# Tuning a nanobody against a bacterial enamine/imine deaminase

The target is a bacterial enamine/imine deaminase: MNPIFSDKAPKAVGPYCHAMESKGMLYLSGQLPIEPETMKIVSNDIELQTKQCLKNISSTLFEAGCSLNSVVKTTIFLRDMDNFVKINAIYDEFFGSHKPARSCIEVARLPMDAKIEIELIAEM

The starting nanobody, numbered sequentially: QLQLVESGGGLVQAGGSMRLSCAASGSVSFVWGGWHRQAPGKQRELVAAIHDDSIYYDDSVKGRFTISRDNTKNTVYLQMNSLKVEDTAVYYCARRPRGWIAERYWGQGTQVTVSS

Predicted starting complex, target first:
């Protein structure tokens, strides 16, 4: 098992790593829409939050030695399912022709009052 | 034993260009290749990476640096244009073999110095 820490994603300030590799599989911690330079939520806007989550994900995937094409499963946590159409458009552009298995659920709250959090599993 | 050989570094004037090469010995096939750099007093940072058809660039080098590969020579390249003094660093090649092995192999590093 190999923990991964990324310099280009929000600093891990708790008892977790950015990602854990085990037996060729990569398990990413849920990504909040935190801007790494400020360690704050990037904006109140759901579209900017979604873009920041995916940017943090891309940086972590490449740091681990893979890319978005390695992703096999995503889980999207939304504060408000009415935002689904907006976030889905951004998600679709990010993955392009690659289509991981996906779950999307509405949650009561997210850390730092974020509107979206995304976690994923990749095959290296 | 697998060995990565980096070449192409040296001294260049600001605004100039330089190409780094990372050749792998042996017949091992690679799926991921990337360049990291470490400036004096800084942590090592990922600059560019290529994985299959996906390419990553750090924001500080987008539009100036181009990563590419030649599978017939088992080599990954970093073309660096419009170089700035801030690009001065030791550049390290890293590559990951095909298969489900997560380990990356690292080159010895090559110095790039950009003078004003």
């Amino acid at each position: 098992m190999n923990p991964i820490f990324s310099d280009k994603a929000p600093k891990a300030v708790g008892p977790y790593c950015h990602a854990m590799e085990s037996k060729g599989m990569l398990y990413l911690s849920g990504q909040l829409p935190i801007e790494p330079e400020t360690m704050k939520i990037v904006s109140n806007d759901i579209e900017l939050q979604t873009k920041q989550c995916l940017k943090n994900i891309s940086s972590t995937l490449f740091e681990a030695g893979c890319s978005l094409n390695s992703v096999v499963k995503t889980t999207i946590f939304l504060r408000d399912m009415d935002n689904f159409v907006k976030i889905n458009a951004i998600y679709d552009e990010f993955f392009g022709s690659h289509k991981p298995a996906r779950s999307c659920i509405e949650v009561a709250r997210l850390p730092m009052d974020a509107k979206i959090e995304i976690e994923l599993i990749a095959e290296m | 034993q697998l060995q990565l050989v980096e070449s192409g570094g040296g001294l260049v004037q600001a605004g100039g260009s330089m190409r780094l090469s990372c050749a792998a010995s042996g017949s091992v096939s690679f799926v991921w290749g990337g360049w990291h750099r470490q400036a004096p007093g800084k942590q090592r940072e990922l600059v560019a990476a290529i994985h299959d058809d996906s390419i990553y660039y750090d924001d500080s080098v987008k539009g100036r640096f181009t990563i590419s590969r030649d599978n017939t020579k088992n080599t990954v390249y970093l073309q660096m244009n419009s170089l700035k003094v801030e690009d001065t660093a030791v550049y390290y090649c890293a590559r990951r073999p095909r298969g489900w092995i997560a380990e990356r192999y690292w080159g010895q590093g090559t110095q790039v110095t950009v003078s004003s």

Every structure and outcome here is predicted; nothing comes from binding measurements.

## Histidine 51 to tyrosine, arginine 104 to phenylalanine

The binder's His51, in the CDR2 loop, touches target Cys66 and hydrogen-bonds to Ser67. Its Arg104, in CDR3, bonds to the target's Glu63 backbone. What does replacing both do to the complex?

It weakens the predicted binding. No reliable binding arrangement emerges, leaving the cause unclear.

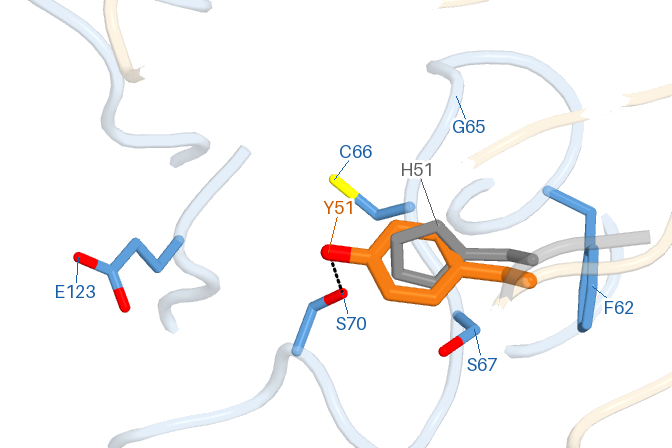
Histidine 51 (gray) to tyrosine (orange), with target residues including Cys66 and Ser67 in blue. These views use one predicted model apiece and draw its polar contacts as dashes; the text counts only contacts that most of the models share.

## Serine 54 to phenylalanine, arginine 104 to aspartate

CDR2's Ser54 hydrogen-bonds to target Asn69, and Arg104 to target Glu63. Does this mutant improve binding?

No, predicted binding declines sharply, with no dependable pose. Aspartate may be repelled by the similarly negative Glu63.

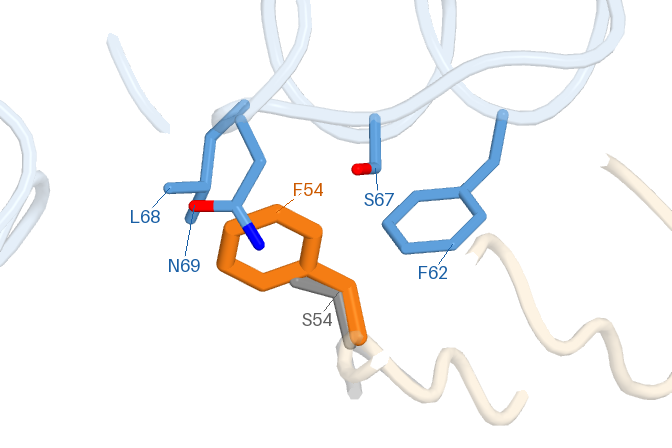
Serine 54 to phenylalanine, overlaid on the earlier pose near target Asn69.

## Histidine 51 to methionine, serine 54 to valine

The original pair hydrogen-bonds to target Ser67 and Asn69. Does binding drop?

Yes, predicted binding drops steeply, and placement becomes uncertain. Two greasy side chains may suit this polar patch poorly.

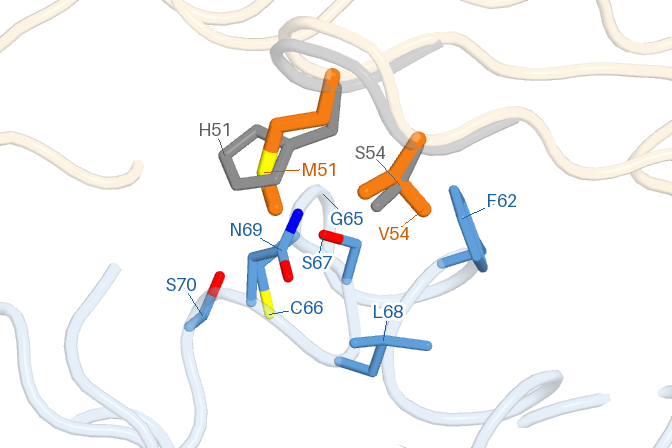
Histidine 51 to methionine and serine 54 to valine, overlaid on the earlier pose near target Ser67 and Asn69.

## Tyrosine 56 to serine, tryptophan 100 to glutamate

CDR2's Tyr56 rests against target Phe62, while CDR3's Trp100 grazes target Gly24. True or false: binding changes very little?

False; modelled binding deteriorates badly, without a convincing pose. Lost aromatic packing is a plausible cause.

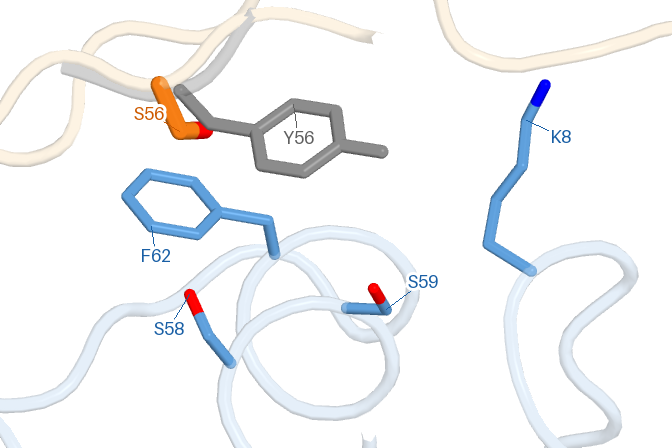
Tyrosine 56 to serine, overlaid on the earlier pose near target Phe62.

## Serine 54 to phenylalanine, glycine 99 to glutamate

Ser54 bonds to target Asn69, and CDR3's Gly99 brushes target Met124. What happens to the complex's strength?

Nothing notable is predicted, so the starting design remains the current lead. Phe54 lies along target Ser67, Leu68 and Asn69, while binder Asp52 gains a hydrogen bond to Asn69, perhaps replacing serine's. Glu99 makes only glancing contact.

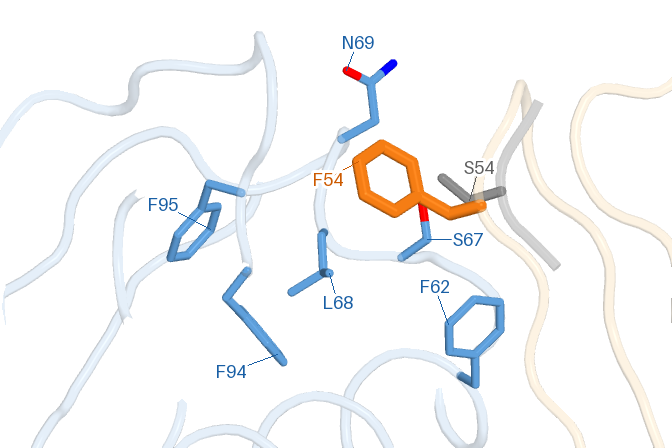
Serine 54 to phenylalanine, beside target Ser67, Leu68 and Asn69.

## Alanine 102 to methionine, arginine 104 to leucine

In CDR3, Ala102 sits against target Glu21 and Met124, and Arg104 bonds to target Glu63. Is binding improved?

No, computed binding declines greatly, with no trustworthy pose. Methionine may be too large for alanine's space.

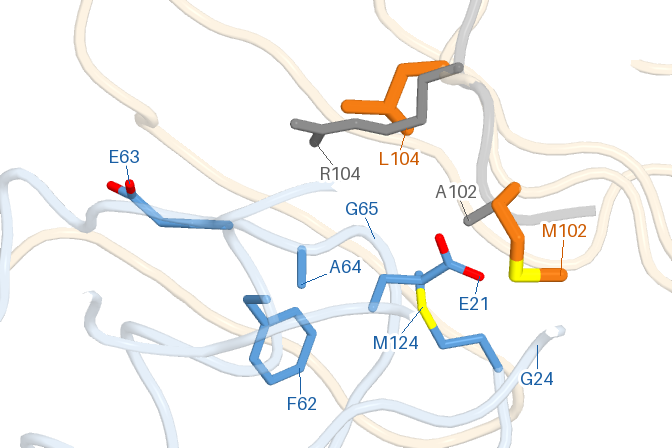
Alanine 102 to methionine and arginine 104 to leucine, near target Glu21, Glu63 and Met124.

## Serine 54 to glutamate

Ser54's short side chain reaches target Asn69. Does binding drop with a longer, charged one?

No, predicted binding climbs, making this the current lead. Glu54 hydrogen-bonds to target Ser67 and Asn69 and to the backbone of Leu68 and Asn69. Its reach and carboxylate probably suit the loop's hydrogen-bond donors.

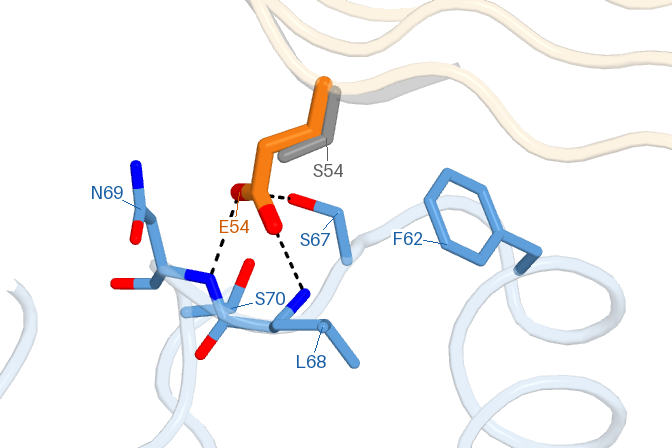
Serine 54 to glutamate, beside target Ser67, Leu68 and Asn69.

## Arginine 96 to histidine

CDR3's Arg96 bonds to the target's Gly65 backbone and leans on Met124. True or false: this mutation matters little?

False; predicted binding deteriorates. His96 still touches Gly65 but loses the bond and the Met124 contact, probably because it is shorter.

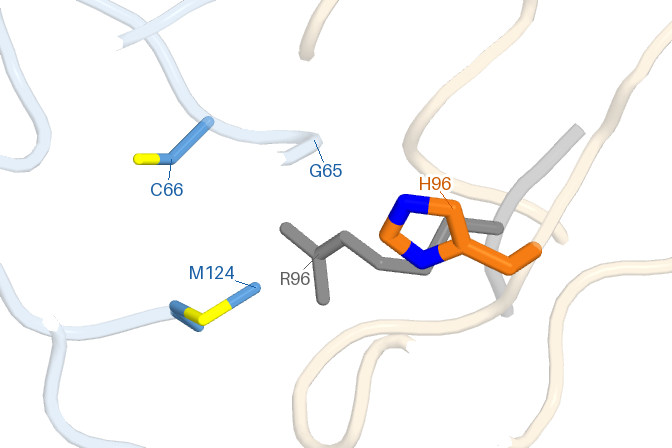
Arginine 96 to histidine, near target Gly65 and Met124.

## Arginine 104 to serine

Arg104 donates a hydrogen bond to the target's Glu63 backbone. What does shortening it do to the complex?

It greatly weakens the modelled complex, leaving no reliable pose. Serine may be too small to reach the target.

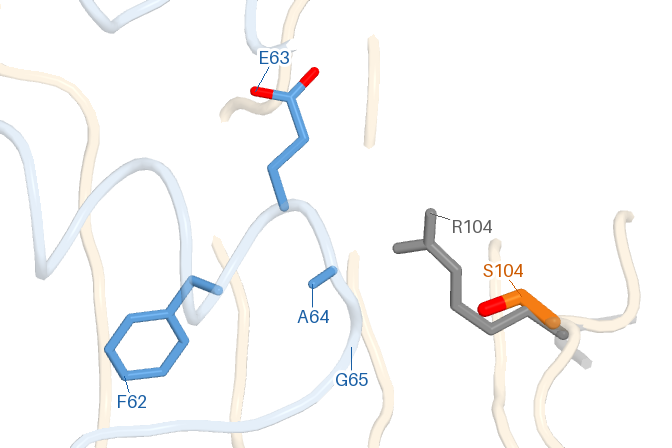
Arginine 104 to serine, overlaid on the earlier pose near target Glu63.

## Isoleucine 55 to threonine, tryptophan 100 to glycine

CDR2's Ile55 skims target Phe62, and Trp100 now rests on target Glu123. Does this mutant improve on the current lead?

Yes, predicted binding improves, and both mutations are kept. Neither new residue makes much contact, but the backbone of binder Leu46 gains a hydrogen bond to target Lys8. The nanobody may settle differently, though neither mutation can take sole credit.

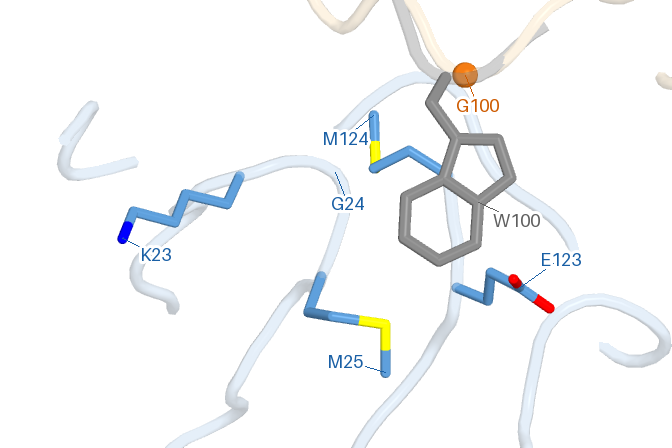
Tryptophan 100 to glycine, near target Gly24, Glu123 and Met124.

## Alanine 49 to leucine, glutamate 54 to glycine

CDR2's Ala49 touches target Phe62, while Glu54 holds the target loop from Ser67 to Asn69. Does binding drop?

Yes, computed binding plunges, and no clear pose remains. Glycine cannot supply glutamate's side-chain bonds, and leucine may crowd Phe62.

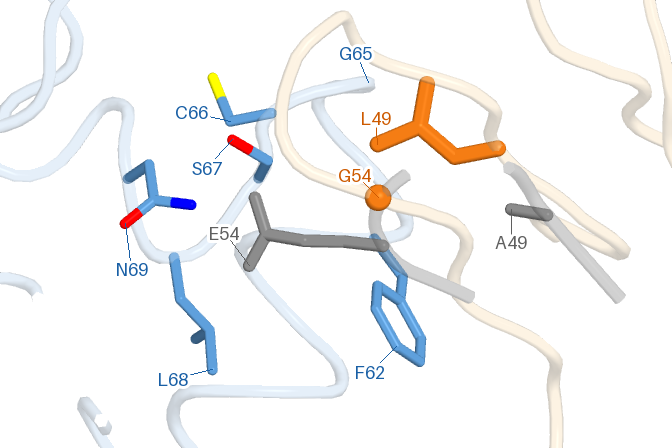
Alanine 49 to leucine and glutamate 54 to glycine, near target Phe62 and Asn69.

## Histidine 51 to asparagine, tyrosine 56 to alanine

His51 bonds to target Ser67, and Tyr56 covers target Ser59 and Phe62. True or false: binding hardly changes?

False; predicted binding deteriorates severely, with placement uncertain. Losing the tyrosine ring is again a likely contributor.

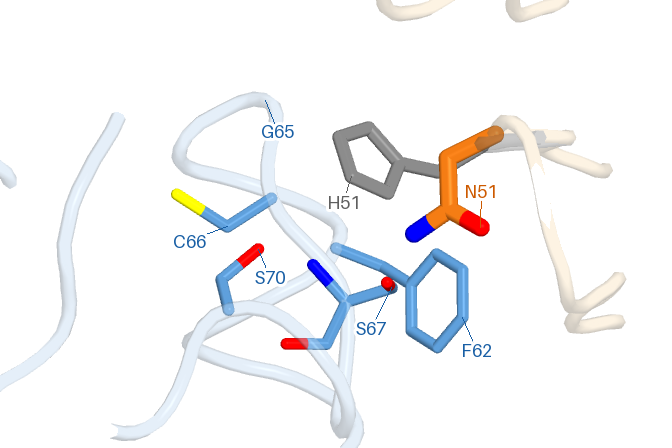
Histidine 51 to asparagine, overlaid on the earlier pose near target Ser67.

## Glutamate 54 to threonine

Glu54 engages target Ser67, Leu68 and Asn69. What does threonine do to the complex's strength?

It lowers the predicted strength. Thr54 keeps a bond to Ser67 and touches Leu68, but seems too short to reach Asn69 or the loop's backbone.

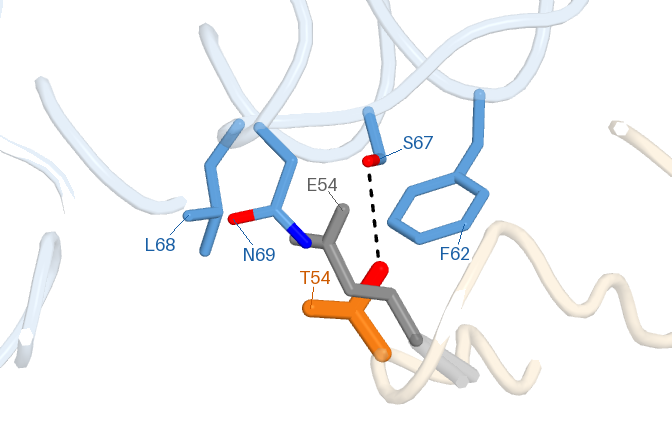
Glutamate 54 to threonine, beside target Ser67, Leu68 and Asn69.

## Glutamate 54 to phenylalanine, arginine 96 to tryptophan

Both original residues bond to the target's backbone, Glu54 at Leu68 and Asn69, Arg96 at Gly65. Do aromatic replacements improve binding?

No, modelled binding declines steeply, without a credible pose. Disrupting both polar anchors is the likely reason.

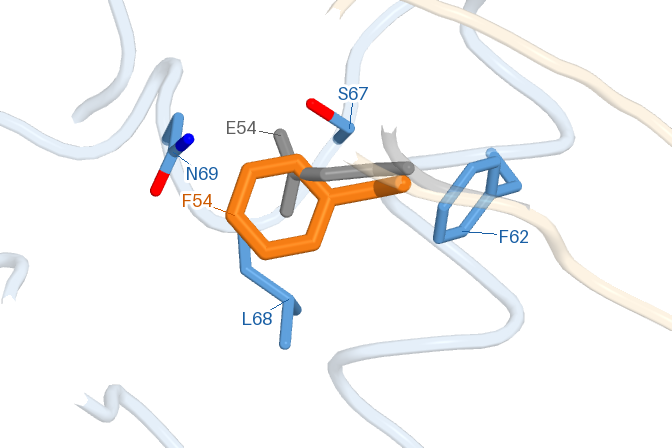
Glutamate 54 to phenylalanine, overlaid on the earlier pose near target Leu68 and Asn69.

## Histidine 51 to serine, aspartate 58 to glutamine

His51 contacts target Cys66 and Ser67, while CDR2's Asp58 forms a salt bridge with target Lys8. Does binding drop?

Yes, predicted binding drops heavily. Ser51 only grazes Ser67, and neutral Gln58 touches Lys8 without pairing charges. Binder Leu46 also loses its bond to Lys8, so a looser hold on that lysine may be responsible.

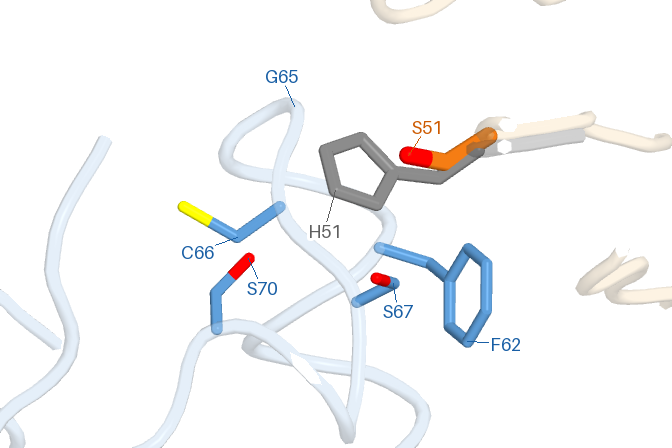
Histidine 51 to serine, near target Cys66 and Ser67.

## Tryptophan 32 to serine, aspartate 58 to glutamate

CDR1's Trp32 covers target Gly65 and Cys66 and bonds to the Phe62 backbone. Asp58 pairs with target Lys8. True or false: binding stays much the same?

False; computed binding deteriorates greatly. Glu58 preserves the salt bridge, but Ser32 retains only the Gly65 contact, suggesting the missing tryptophan matters more.

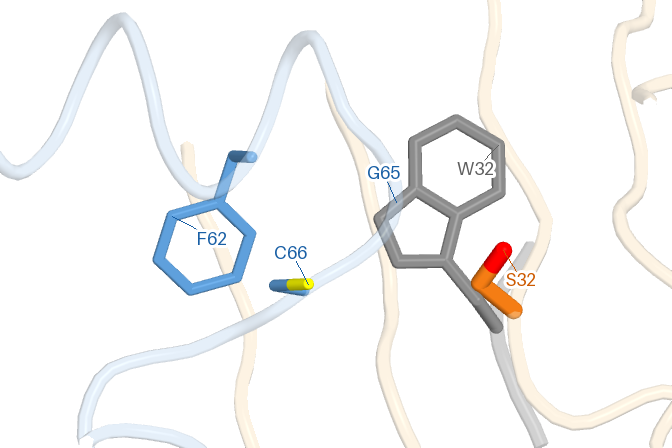
Tryptophan 32 to serine, near target Phe62, Gly65 and Cys66.

## Tyrosine 56 to asparagine

Tyr56 lies on the target helix at Ser59 and Phe62. What does replacing it alone do to the complex?

It sharply weakens predicted binding. Asn56 touches only Phe62, and binder Trp32 and Leu46 lose hydrogen bonds. The ring probably helps seat the wider interface.

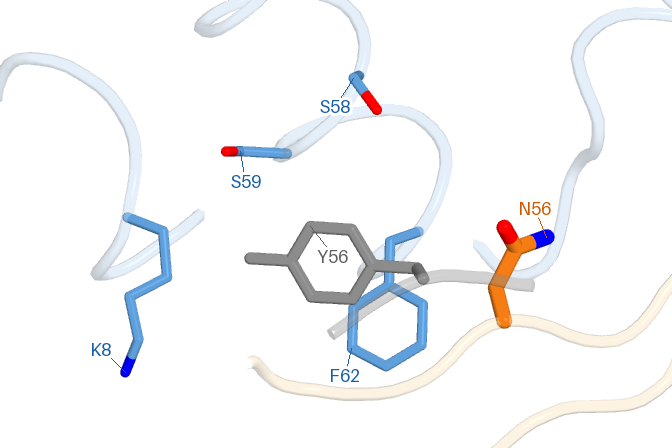
Tyrosine 56 to asparagine, near target Ser59 and Phe62.

## Tryptophan 32 to histidine, histidine 51 to lysine

Trp32 meets target Phe62, Gly65 and Cys66, while His51 bonds to target Ser67. Does this mutant bind better?

No, predicted binding declines drastically. Lys51 finds a hydrogen bond to target Ser70, but His32 keeps only the Gly65 contact. A smaller ring may be a poor substitute for tryptophan.

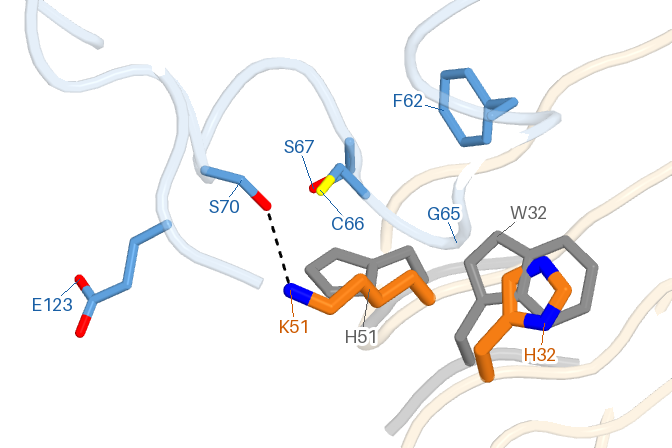
Tryptophan 32 to histidine and histidine 51 to lysine, near target Gly65, Cys66 and Ser70.

## Histidine 51 to alanine, arginine 104 to phenylalanine

His51 hydrogen-bonds to target Ser67, and Arg104 to the target's Glu63 backbone. Does binding drop without them?

No, predicted binding climbs, and this becomes the current lead. Ala51 just brushes Ser67, while Phe104 lies against target Ala64 and Gly65, whose small size probably lets a ring sit close. Phe104 fares worse alongside Tyr51 in the first mutant, hinting that tyrosine is too bulky there, although the designs also differ elsewhere.

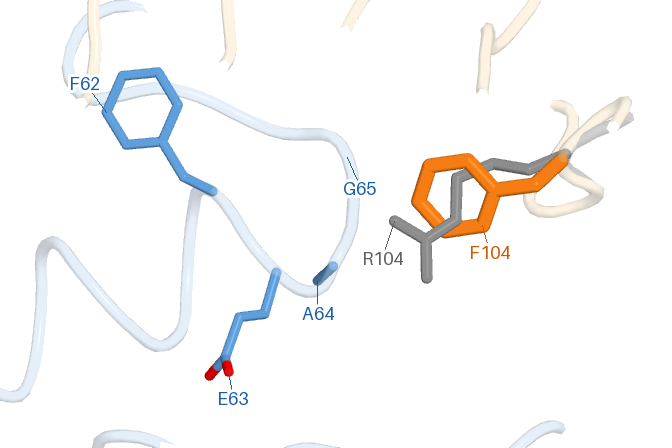
Arginine 104 to phenylalanine, near target Glu63, Ala64 and Gly65.

## What this target wants from a binder

The best design overall is this last mutant: QLQLVESGGGLVQAGGSMRLSCAASGSVSFVWGGWHRQAPGKQRELVAAIADDETYYDDSVKGRFTISRDNTKNTVYLQMNSLKVEDTAVYYCARRPRGGIAEFYWGQGTQVTVSS

It carries Ala51, Glu54, Thr55, Gly100 and Phe104, and is predicted to bind far better than the start, with moderate confidence in the modelled interface.

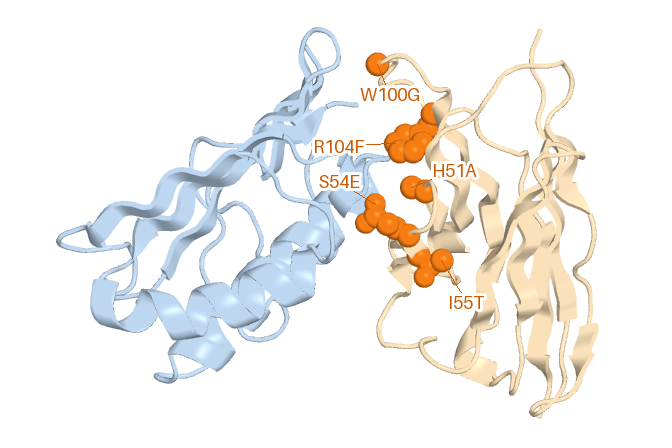
The final complex, with the target pale blue, the binder pale orange and mutated side chains as orange spheres.

The predictions favor a binder that grips the target's helix around Phe62 and the stretch that follows, through Asn69. Large aromatics supply the packing: Trp32 over target Gly65 and Cys66, Tyr56 against target Ser59 and Phe62, and Phe104, paired with a small Ala51, over target Ala64 and Gly65. Long polar side chains, Glu54 and Arg96, reach the target's backbone. Acidic residues meet its lysines, with Asp58 and framework Glu45 at Lys8, and framework Asp59 at Lys55.

Single mutations argue against shortening binder positions 54, 56, 96 or 104. Paired mutations suggest, less firmly, avoiding a smaller residue at 32, a neutral one at 58, or extra bulk at 49 and 102.